Client: This site asks two things of a binder at once. Greasy and aromatic patches want to be covered, but arginines run between them, so a surface that is all oil wastes the charge and one that is all charge wastes the oil. The target is an RNA polymerase sigma-70 factor of the sigma-E family, from Geodermatophilaceae; sigma factors guide RNA polymerase to promoters.
Target sequence: MSVRAEDRDSFTAFVQEWSPPLMRVAFLLTGDRGLAEDLLQSSLEKVSRRWRHLADQQMAYGYVRRVMVNTHISWRRRRAVTEVLVDTWPDVAADDEPRPPRAGQALAALSHLPPRMRTAVVLRFHEGLTEAETAQAMGCSLGSVKSQASRGLARLREHLDPTPAPPRRSVTTTREDLP
Starting binder, a 77-residue minibinder: MSELIERADRSIDNLVEYLKERGELNEKGYNLLFLYDYVFAEEDGDEVAKLIKEKLAKVFGLDPDEIEEKVKEFFEE

This is the structural model for those sequences.
């Protein structure tokens, strides 16, 4: 089915306006520019097939974001299986590795979150969505969003704390923890 | 540009609201401010940093300069 010129122009204008913020979301979700580009491209291709049939094109950004979230969660599930079998690497010598730049530390910390926790954190605290809007985008309950965001932030804080483990510091010193 | 600032504004409100609901507008709130800087700011502009300071100063009833001092005191200085 050919796309009419008016529909193509409208879609192209949307992509020109909204790809930069959508790409940022994709990058935060995936942690890799190549994967983020693939995620955004795949999501836009899905949306383009329904573009002229969308009942409310005014909400197109949110729709693309929802497609992108669903696609990411699906890819992450499949990718986790593949990485266990093929792409699992040992860490680079972690005790000798220089600390990455701040942006790299944030992305590394996000990579430790399960896809749903990471998505909840990004939507709530980067995209500025309410809990209800986040639940709708993720296709889950409000309770699930509250739980995923809370657990996600707790894990990120543990990975990003630049000082010794504060309120949860054990009664044992760190040297005694290393034998 | 203004859209990026509006998203940052709402995102900070969401974080502040989250902290209020948990009773964590305190020293833990400063920890999550540090986390926000790590995860989302990507060091991309004085405008976002200024917005963060102004909003948190209002929440805590402090001068924006006091927010920087408290963050330094709590985390690294």
């Amino acid at each position: 089915m050919s796309v009419r010129a008016e529909d193509r122009d409208s879609f192209t204008a949307f992509v020109q306006e909204w790809s930069p913020p959508l790409m940022r979301v994709a990058f935060l979700l995936t942690g890799d520019r190549g994967l983020a580009e693939d995620l955004l491209q795949s999501s836009l291709e899905k949306v383009s097939r329904r573009w002229r049939h969308l009942a409310d094109q005014q909400m197109a950004y949110g729709y693309v974001r929802r497609v992108m979230v669903n696609t990411h969660i699906s890819w992450r599930r499949r990718r986790a299986v593949t990485e266990v079998l093929v792409d699992t690497w040992p860490d680079v010598a972690a005790d000798d590795e220089p600390r990455p730049p701040r942006a790299g530390q944030a992305l590394a910390a996000l990579s430790h979150l399960p896809p749903r926790m990471r998505t909840a954190v990004v939507l709530r605290f980067h995209e500025g969505l309410t809990e209800a809007e986040t639940a709708q985008a993720m296709g889950c309950s409000l309770g699930s969003v509250k739980s995923q965001a809370s657990r996600g932030l707790a894990r990120l804080r543990e990975h990003l704390d630049p000082t010794p483990a504060p309120p949860r510091r054990s009664v044992t010193t760190t040297r005694e923890d290393l034998p | 540009m203004s859209e990026l600032i509006e998203r940052a504004d709402r995102s900070i409100d969401n974080l502040v609201e989250y902290l209020k609901e948990r009773g964590e507008l305190n020293e833990k709130g400063y920890n999550l401010l540090f986390l926000y800087d790590y995860v989302f700011a990507e060091e991309d502009g004085d405008e976002v940093a200024k917005l963060i300071k102004e909003k948190l100063a209002k929440v805590f009833g402090l001068d924006p300069d006091e927010i920087e001092e408290k963050v330094k005191e709590f985390f690294e200085e």

Consultant: One caution covers everything here: the structures are modelled, and each change in binding is judged by a structure prediction model's confidence in the interface, not by a lab measurement.

Client: Round one is Y38E. Binder Y38, on helix 2, lies against target R102. What does a glutamate do there?

Consultant: Predicted binding is reduced, so the starting design remains the current lead. The model finds no reliable placement for E38. Glutamate has the right charge for R102, but that apparently doesn't make up for the lost aromatic surface.

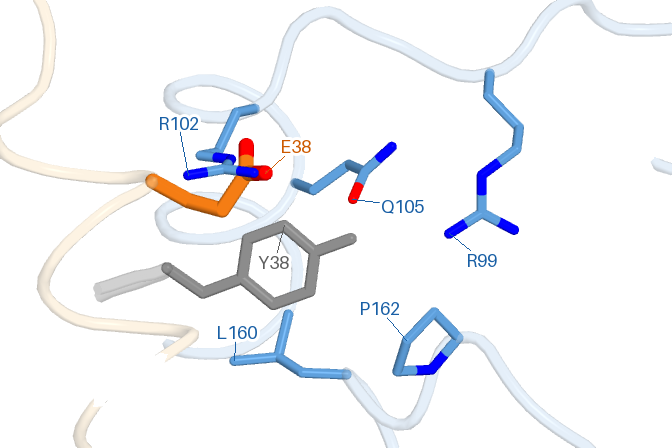
Y38E, with the old side chain in gray, the new one in orange and target residues including R99, R102 and L160 in blue. Only one of the repeated predictions is pictured each time, with dashes for its possible hydrogen bonds; the text follows the consensus of the predictions, so the two can differ.

Client: Next, Y18W/L35K. Y18, on helix 1, sits among target F125, S150 and L153, while L35, on helix 2, covers L160.

Consultant: The pair ranks lower and is dropped. Neither new side chain gets a dependable position. A likely factor is K35, which puts a charge where a greasy residue covered leucine, though the round can't separate it from Y18W.

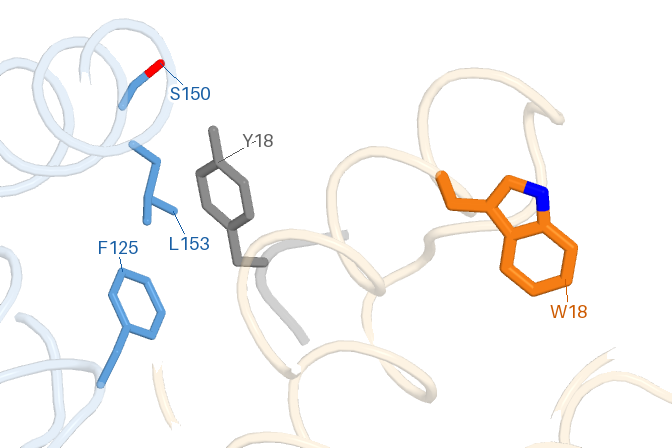
Y18W beside target F125, S150 and L153.

Client: Then a lighter touch at the same tyrosine: Y18F/E43R. Y18 has the same three neighbors, and E43, on helix 2, has no steady partner on the target.

Consultant: Again the variant ranks below the current lead, and its pose is too uncertain to read contacts from. Phenylalanine keeps the ring and loses only the hydroxyl, so that polar group may matter next to S150. E43R also reverses a charge, so the blame stays shared.

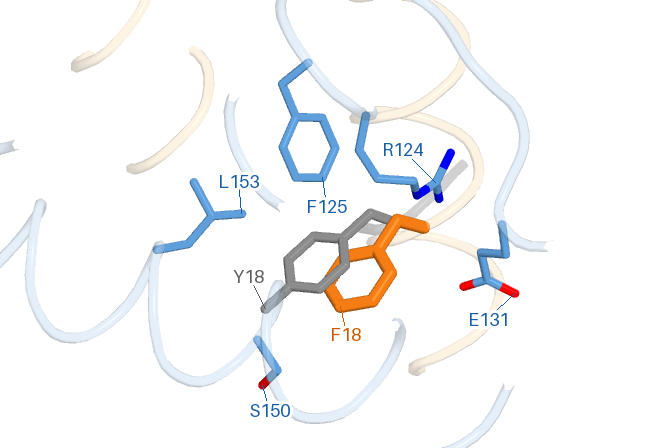
Y18F near target F125, S150 and L153.

Client: F74K moves to helix 4, where F74 touches nothing on the target consistently.

Consultant: Predicted binding is improved, and F74K becomes the current lead. K74 only grazes L160, D161 and P162. The binder also shifts: L4 now rests on P21, and N14 hydrogen-bonds to R124. Lysine's charge suits nearby D161, which may help a little, but the shift could matter as much.

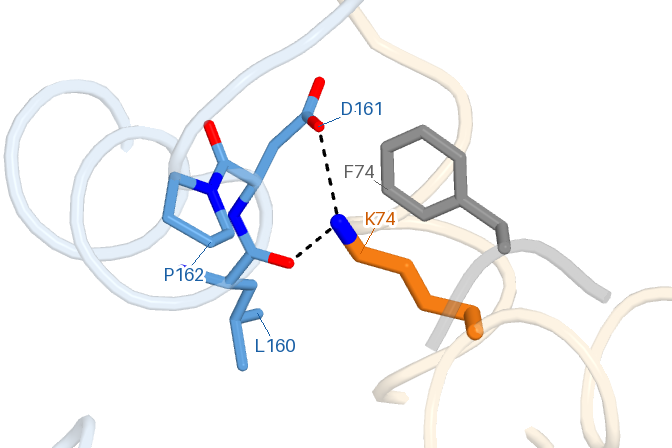
F74K at the edge of the site, by target L160, D161 and P162.

Client: On that lead, R22W/L32Q/D44S. R22 hydrogen-bonds to S150 but sits near R157, which carries the same charge. L32 rests on L153 and R157, and D44 forms a salt bridge with R24.

Consultant: This one ranks far lower, and the lead stands. None of the three new residues is placed with confidence. The set gives up a greasy contact and a charge pair together, which plausibly hurts, but nothing here says which swap costs most.

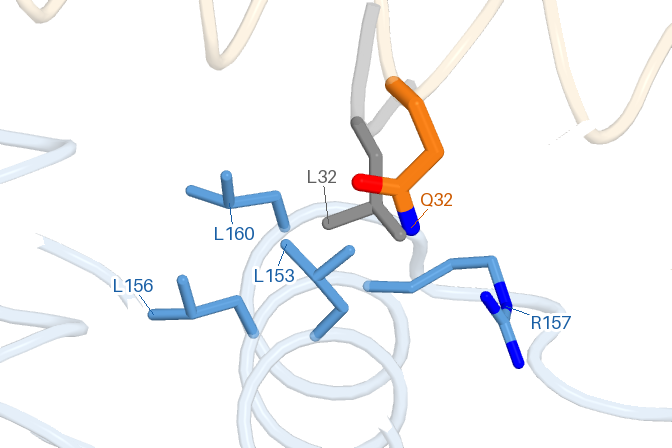
L32Q facing target L153, L156, R157 and L160.

Client: L4W/R22M is the next swap. L4 rests on P21; R22 still has its bond to S150 and its awkward neighbor R157.

Consultant: Predicted binding is reduced, and the pair is set aside. W4 still covers P21, but M22 has no steady contact. R7 loses its hydrogen bond to Y61 and drifts toward R65, a like charge, while E43's backbone lets go of R24. Methionine can't replace arginine's polar hold on S150, which probably contributes.

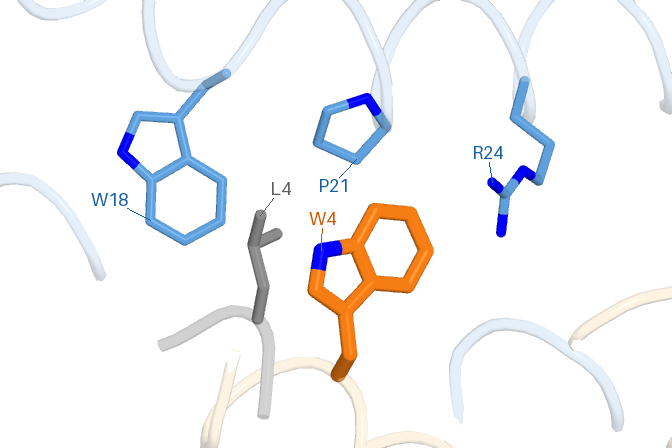
L4W against target P21, with W18 and R24 nearby.

Client: G29Y/E76Q, then. G29 only skims R157, and E76 has no steady contact.

Consultant: It ranks lower, so the lead is unchanged. Y29 does settle on R157, and Q76 still touches nothing. Elsewhere, though, the shifted pose loses D44's salt bridge with R24 and the bond from E43's backbone to the same arginine. The new contact seems to cost more than it brings.

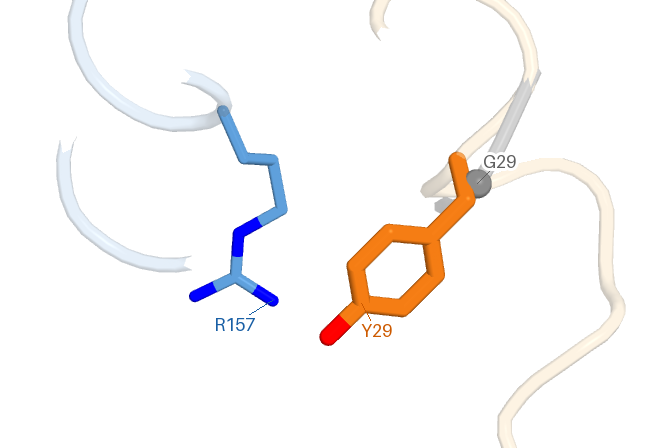
G29Y lying against target R157.

Client: E24W/E43G removes two acids. E24 forms a salt bridge with R157; E43 leans on R24 and hydrogen-bonds to it through its backbone.

Consultant: Predicted binding drops sharply, and the lead holds. The model can't place either new residue. Both glutamates sit by target arginines, and neither tryptophan nor glycine carries a charge to answer them, so lost attraction is a fair inference for the pair.

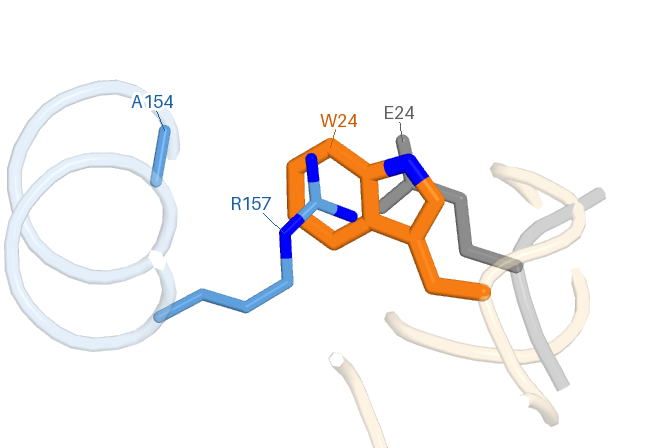
E24W near target A154 and R157.

Client: Now Y18M by itself. Y18 still sits among F125, S150 and L153.

Consultant: Reduced again, this time with no second swap to share the blame. M18 touches F125, A149 and S150 but no longer L153. R10 loses its bond to the backbone of G128, and R24 trades its contacts with E43 and D44 for a salt bridge with E42. Methionine is greasy but has neither ring nor hydroxyl, which probably explains part of the loss.

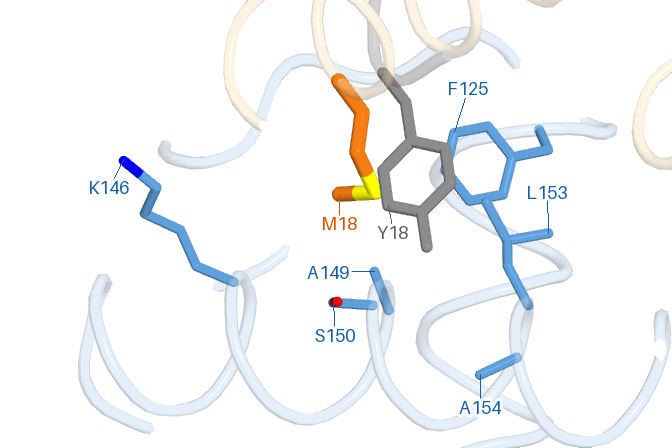
Y18M among target F125, A149, S150 and L153.

Client: S11A/N14D/K28S touches more of the polar network. S11 rests on F125 and H126 and hydrogen-bonds to the backbone of H126 and G128. N14 bonds to R124 and to the backbone of R124 and L129, and K28 skims R157.

Consultant: The triple ranks far lower, and the lead stays. No new side chain has a trustworthy position. N14D puts a negative charge into a well-used hydrogen-bonding spot, a possible cause, but the round doesn't isolate it.

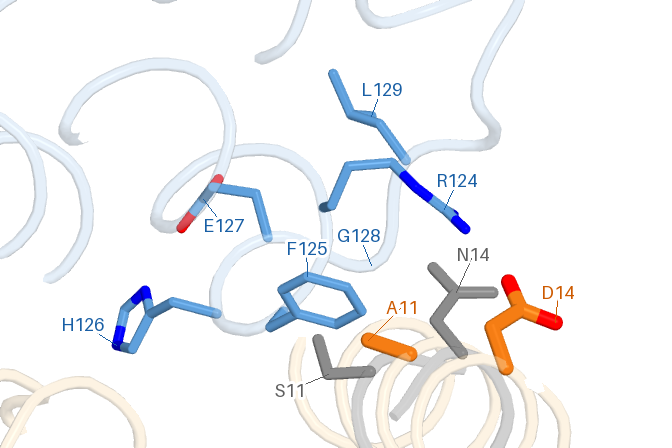
S11A and N14D near target R124, F125, H126, G128 and L129.

Client: S11A returns, now with V39L. S11 has the contacts just described, and V39 rests on A106.

Consultant: Predicted binding is improved, and S11A/V39L is the new current lead. A11 keeps F125 and H126 but gives up the hydrogen bonds, so those bonds look dispensable. L39 brushes A106, L110, F125 and H126. Y38 gains A106, while Y18 loses F125. A larger greasy side chain at 39 may suit that mostly greasy pocket, though the credit can't be divided.

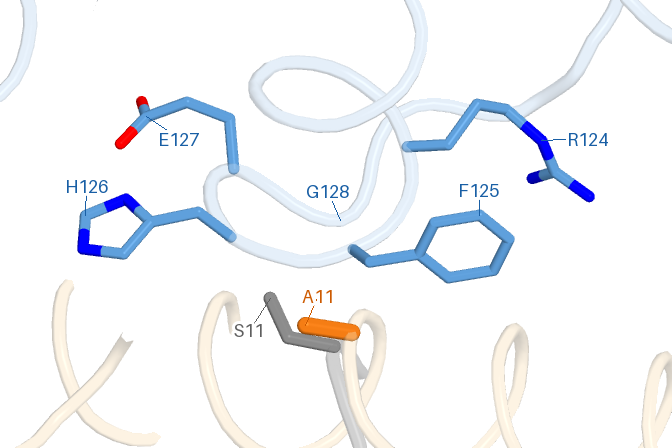
S11A beside target F125, H126 and G128.

Client: E3F/E42Q/D44G follows. E3 rests on W18, E42 on A103, and D44 no longer has a steady contact.

Consultant: This ranks higher and is carried forward. F3 now covers W18, Q58 and Y61. Q42 hydrogen-bonds to the backbone of F125 and lies on H126, while G44 touches nothing. Y18 regains F125, and R22 regains its bond to S150. An aromatic ring between W18 and Y61 is a natural match and a likely contributor, but the three swaps are only tested together.

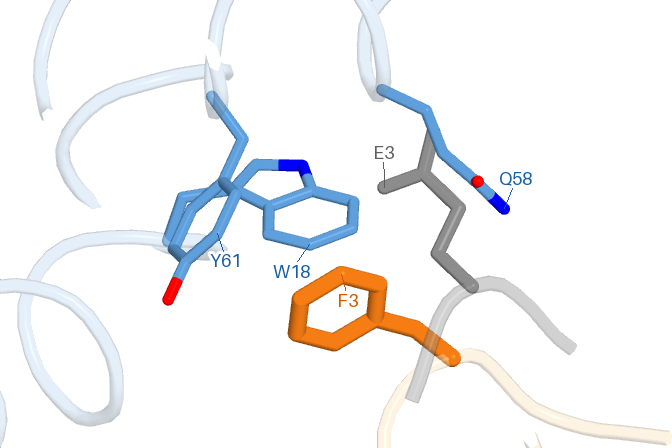
E3F reaching target W18, Q58 and Y61.

Client: Y30Q/D37Y changes two more spots on helix 2. Y30 rests on R157 and D161, and D37 sits loosely near R102, A103, Q105, A106 and L160.

Consultant: Improved once more, so this pair joins the current lead. Oddly, neither Q30 nor Y37 has a steady contact. The gains are elsewhere: L32 reaches L156, and L35 covers A106 and L160, while F34 loses L160 and Y38 loses A106. The shift may favor the leucines, but the contacts don't show why these two swaps would cause it.

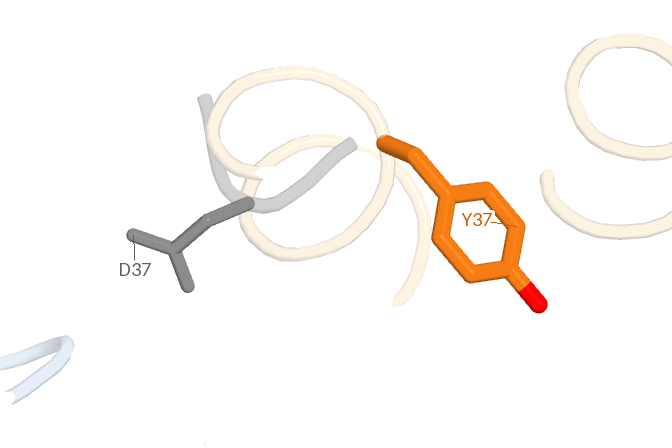
D37Y, with no target residue close enough to be drawn.

Client: A11W tests size at a position that is now alanine, resting on F125 and H126.

Consultant: Predicted binding falls steeply, and alanine stays. The model has no firm position for W11. The swap is alone, so the loss belongs to it, and the simplest inference is that tryptophan is too big for the space.

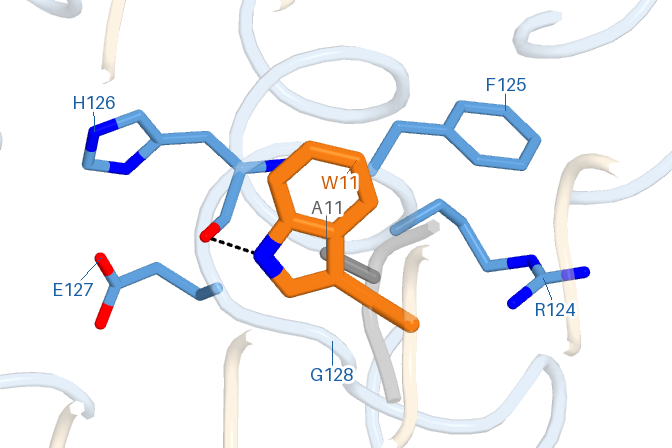
A11W crowding toward target F125, H126 and G128.

Client: F3Q/A11N makes two greasy spots polar. F3 covers W18, Q58 and Y61; A11 has its usual two neighbors.

Consultant: It ranks far lower, and both swaps are discarded. Neither residue is placed reliably. Glutamine has no ring to offer W18 and Y61, and asparagine is bulkier than alanine. Either could hurt, and the round doesn't say which does.

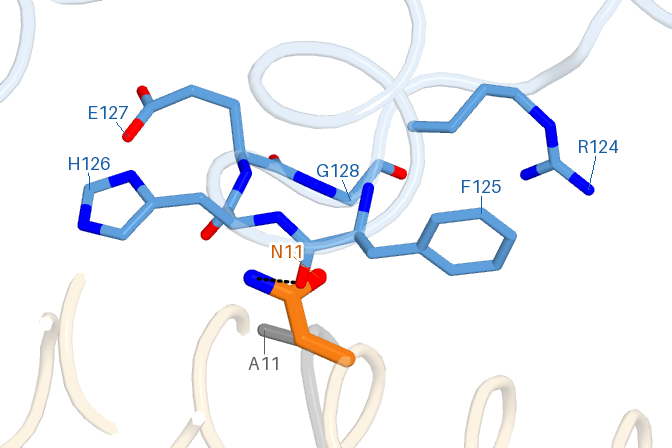
A11N near target F125, H126 and G128.

Client: A11P/E43M/E77L? A11 is as before. E43 now has a salt bridge with R24 and a hydrogen bond to H126, and E77 rests on R102.

Consultant: Another large drop, so the lead is kept. P11 still touches F125 and H126 and adds G128; L77 still rests on R102. M43 stays against R24 but, uncharged, can't form the salt bridge. R7 also loses Y61 and E127. The missing charge at 43 is a reasonable suspect, though not an isolated one.

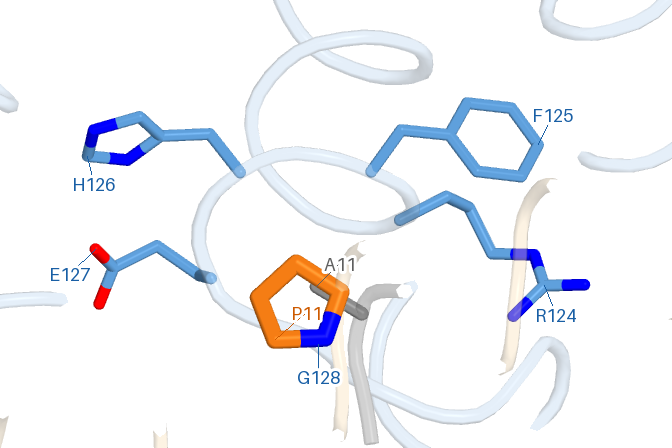
A11P against target F125, H126 and G128.

Client: And L15F/L39M? L15 rests on F125 and L153, and L39 lightly touches R24 and L107.

Consultant: Far lower, and not adopted. F15 keeps both neighbors. M39 even gains A106 and L110, plus a hydrogen bond from its backbone to R24. The one listed loss is Y36's contact with H126, which hardly accounts for a drop this size, so the cause stays open.

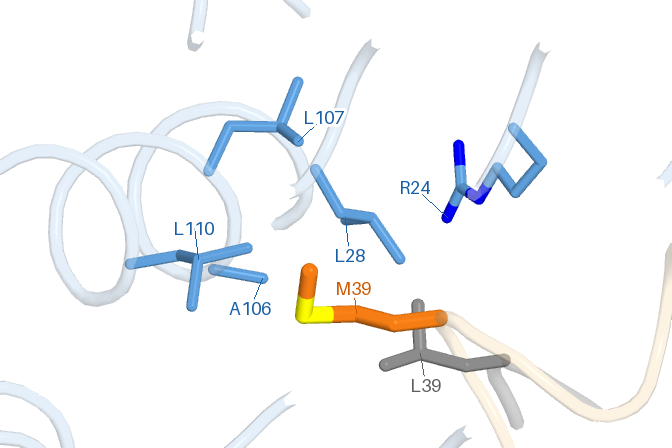
L39M near target R24, A106, L107 and L110.

Client: So which design comes out on top?

Consultant: The lead from the Y30Q/D37Y round. It carries F74K, S11A, V39L, E3F, E42Q, D44G, Y30Q and D37Y, and ranks far higher than the start, with a confidently modelled interface.
Best design: MSFLIERADRAIDNLVEYLKERGELNEKGQNLLFLYYYLFAQEGGDEVAKLIKEKLAKVFGLDPDEIEEKVKEKFEE

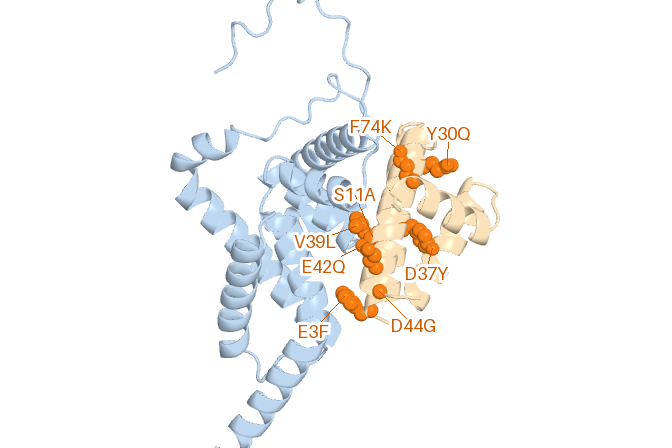
The whole complex, target in pale blue and binder in pale orange, with the side chains that differ from the start as orange spheres.

Client: What does this target want from a binder, then?

Consultant: The predictions favor a greasy core with charges placed around it. At the core, Y18 meets F125, S150 and L153, and tryptophan, phenylalanine and methionine all rank lower there; only methionine is tested alone. Position 11 wants something small against F125 and H126. Alanine serves well, tryptophan clearly fails, and asparagine and proline fall in mixed rounds.

Client: And around those two?

Consultant: L15, L32 and L35 cover L153, L156, L160 and A106, so greasy side chains make sense there. The polar swaps L32Q and L35K both sit in losing sets, though neither is isolated. Position 3 suits an aromatic ring for W18 and Y61, again on shared evidence. Y38 is better left aromatic than made acidic.

Client: Where do the charges belong?

Consultant: Opposite their partners. E43 pairs with R24, E24 with R157, and R7 with E127. Every replacement of E43 ranks lower, always in company; R7 is never changed. N14 is worth keeping for its hydrogen bonds to R124 and L129, though its one replacement is also part of a group.

Client: And what should a designer avoid?

Consultant: Bulk at position 11, loss of the tyrosine at 18, and stripping the acids that face arginines. A new contact is also no guarantee: G29Y gains one, and its round still ranks lower. Some gains, like Y30Q/D37Y, come with no direct contact at all, so they are better treated as leads to test than as rules.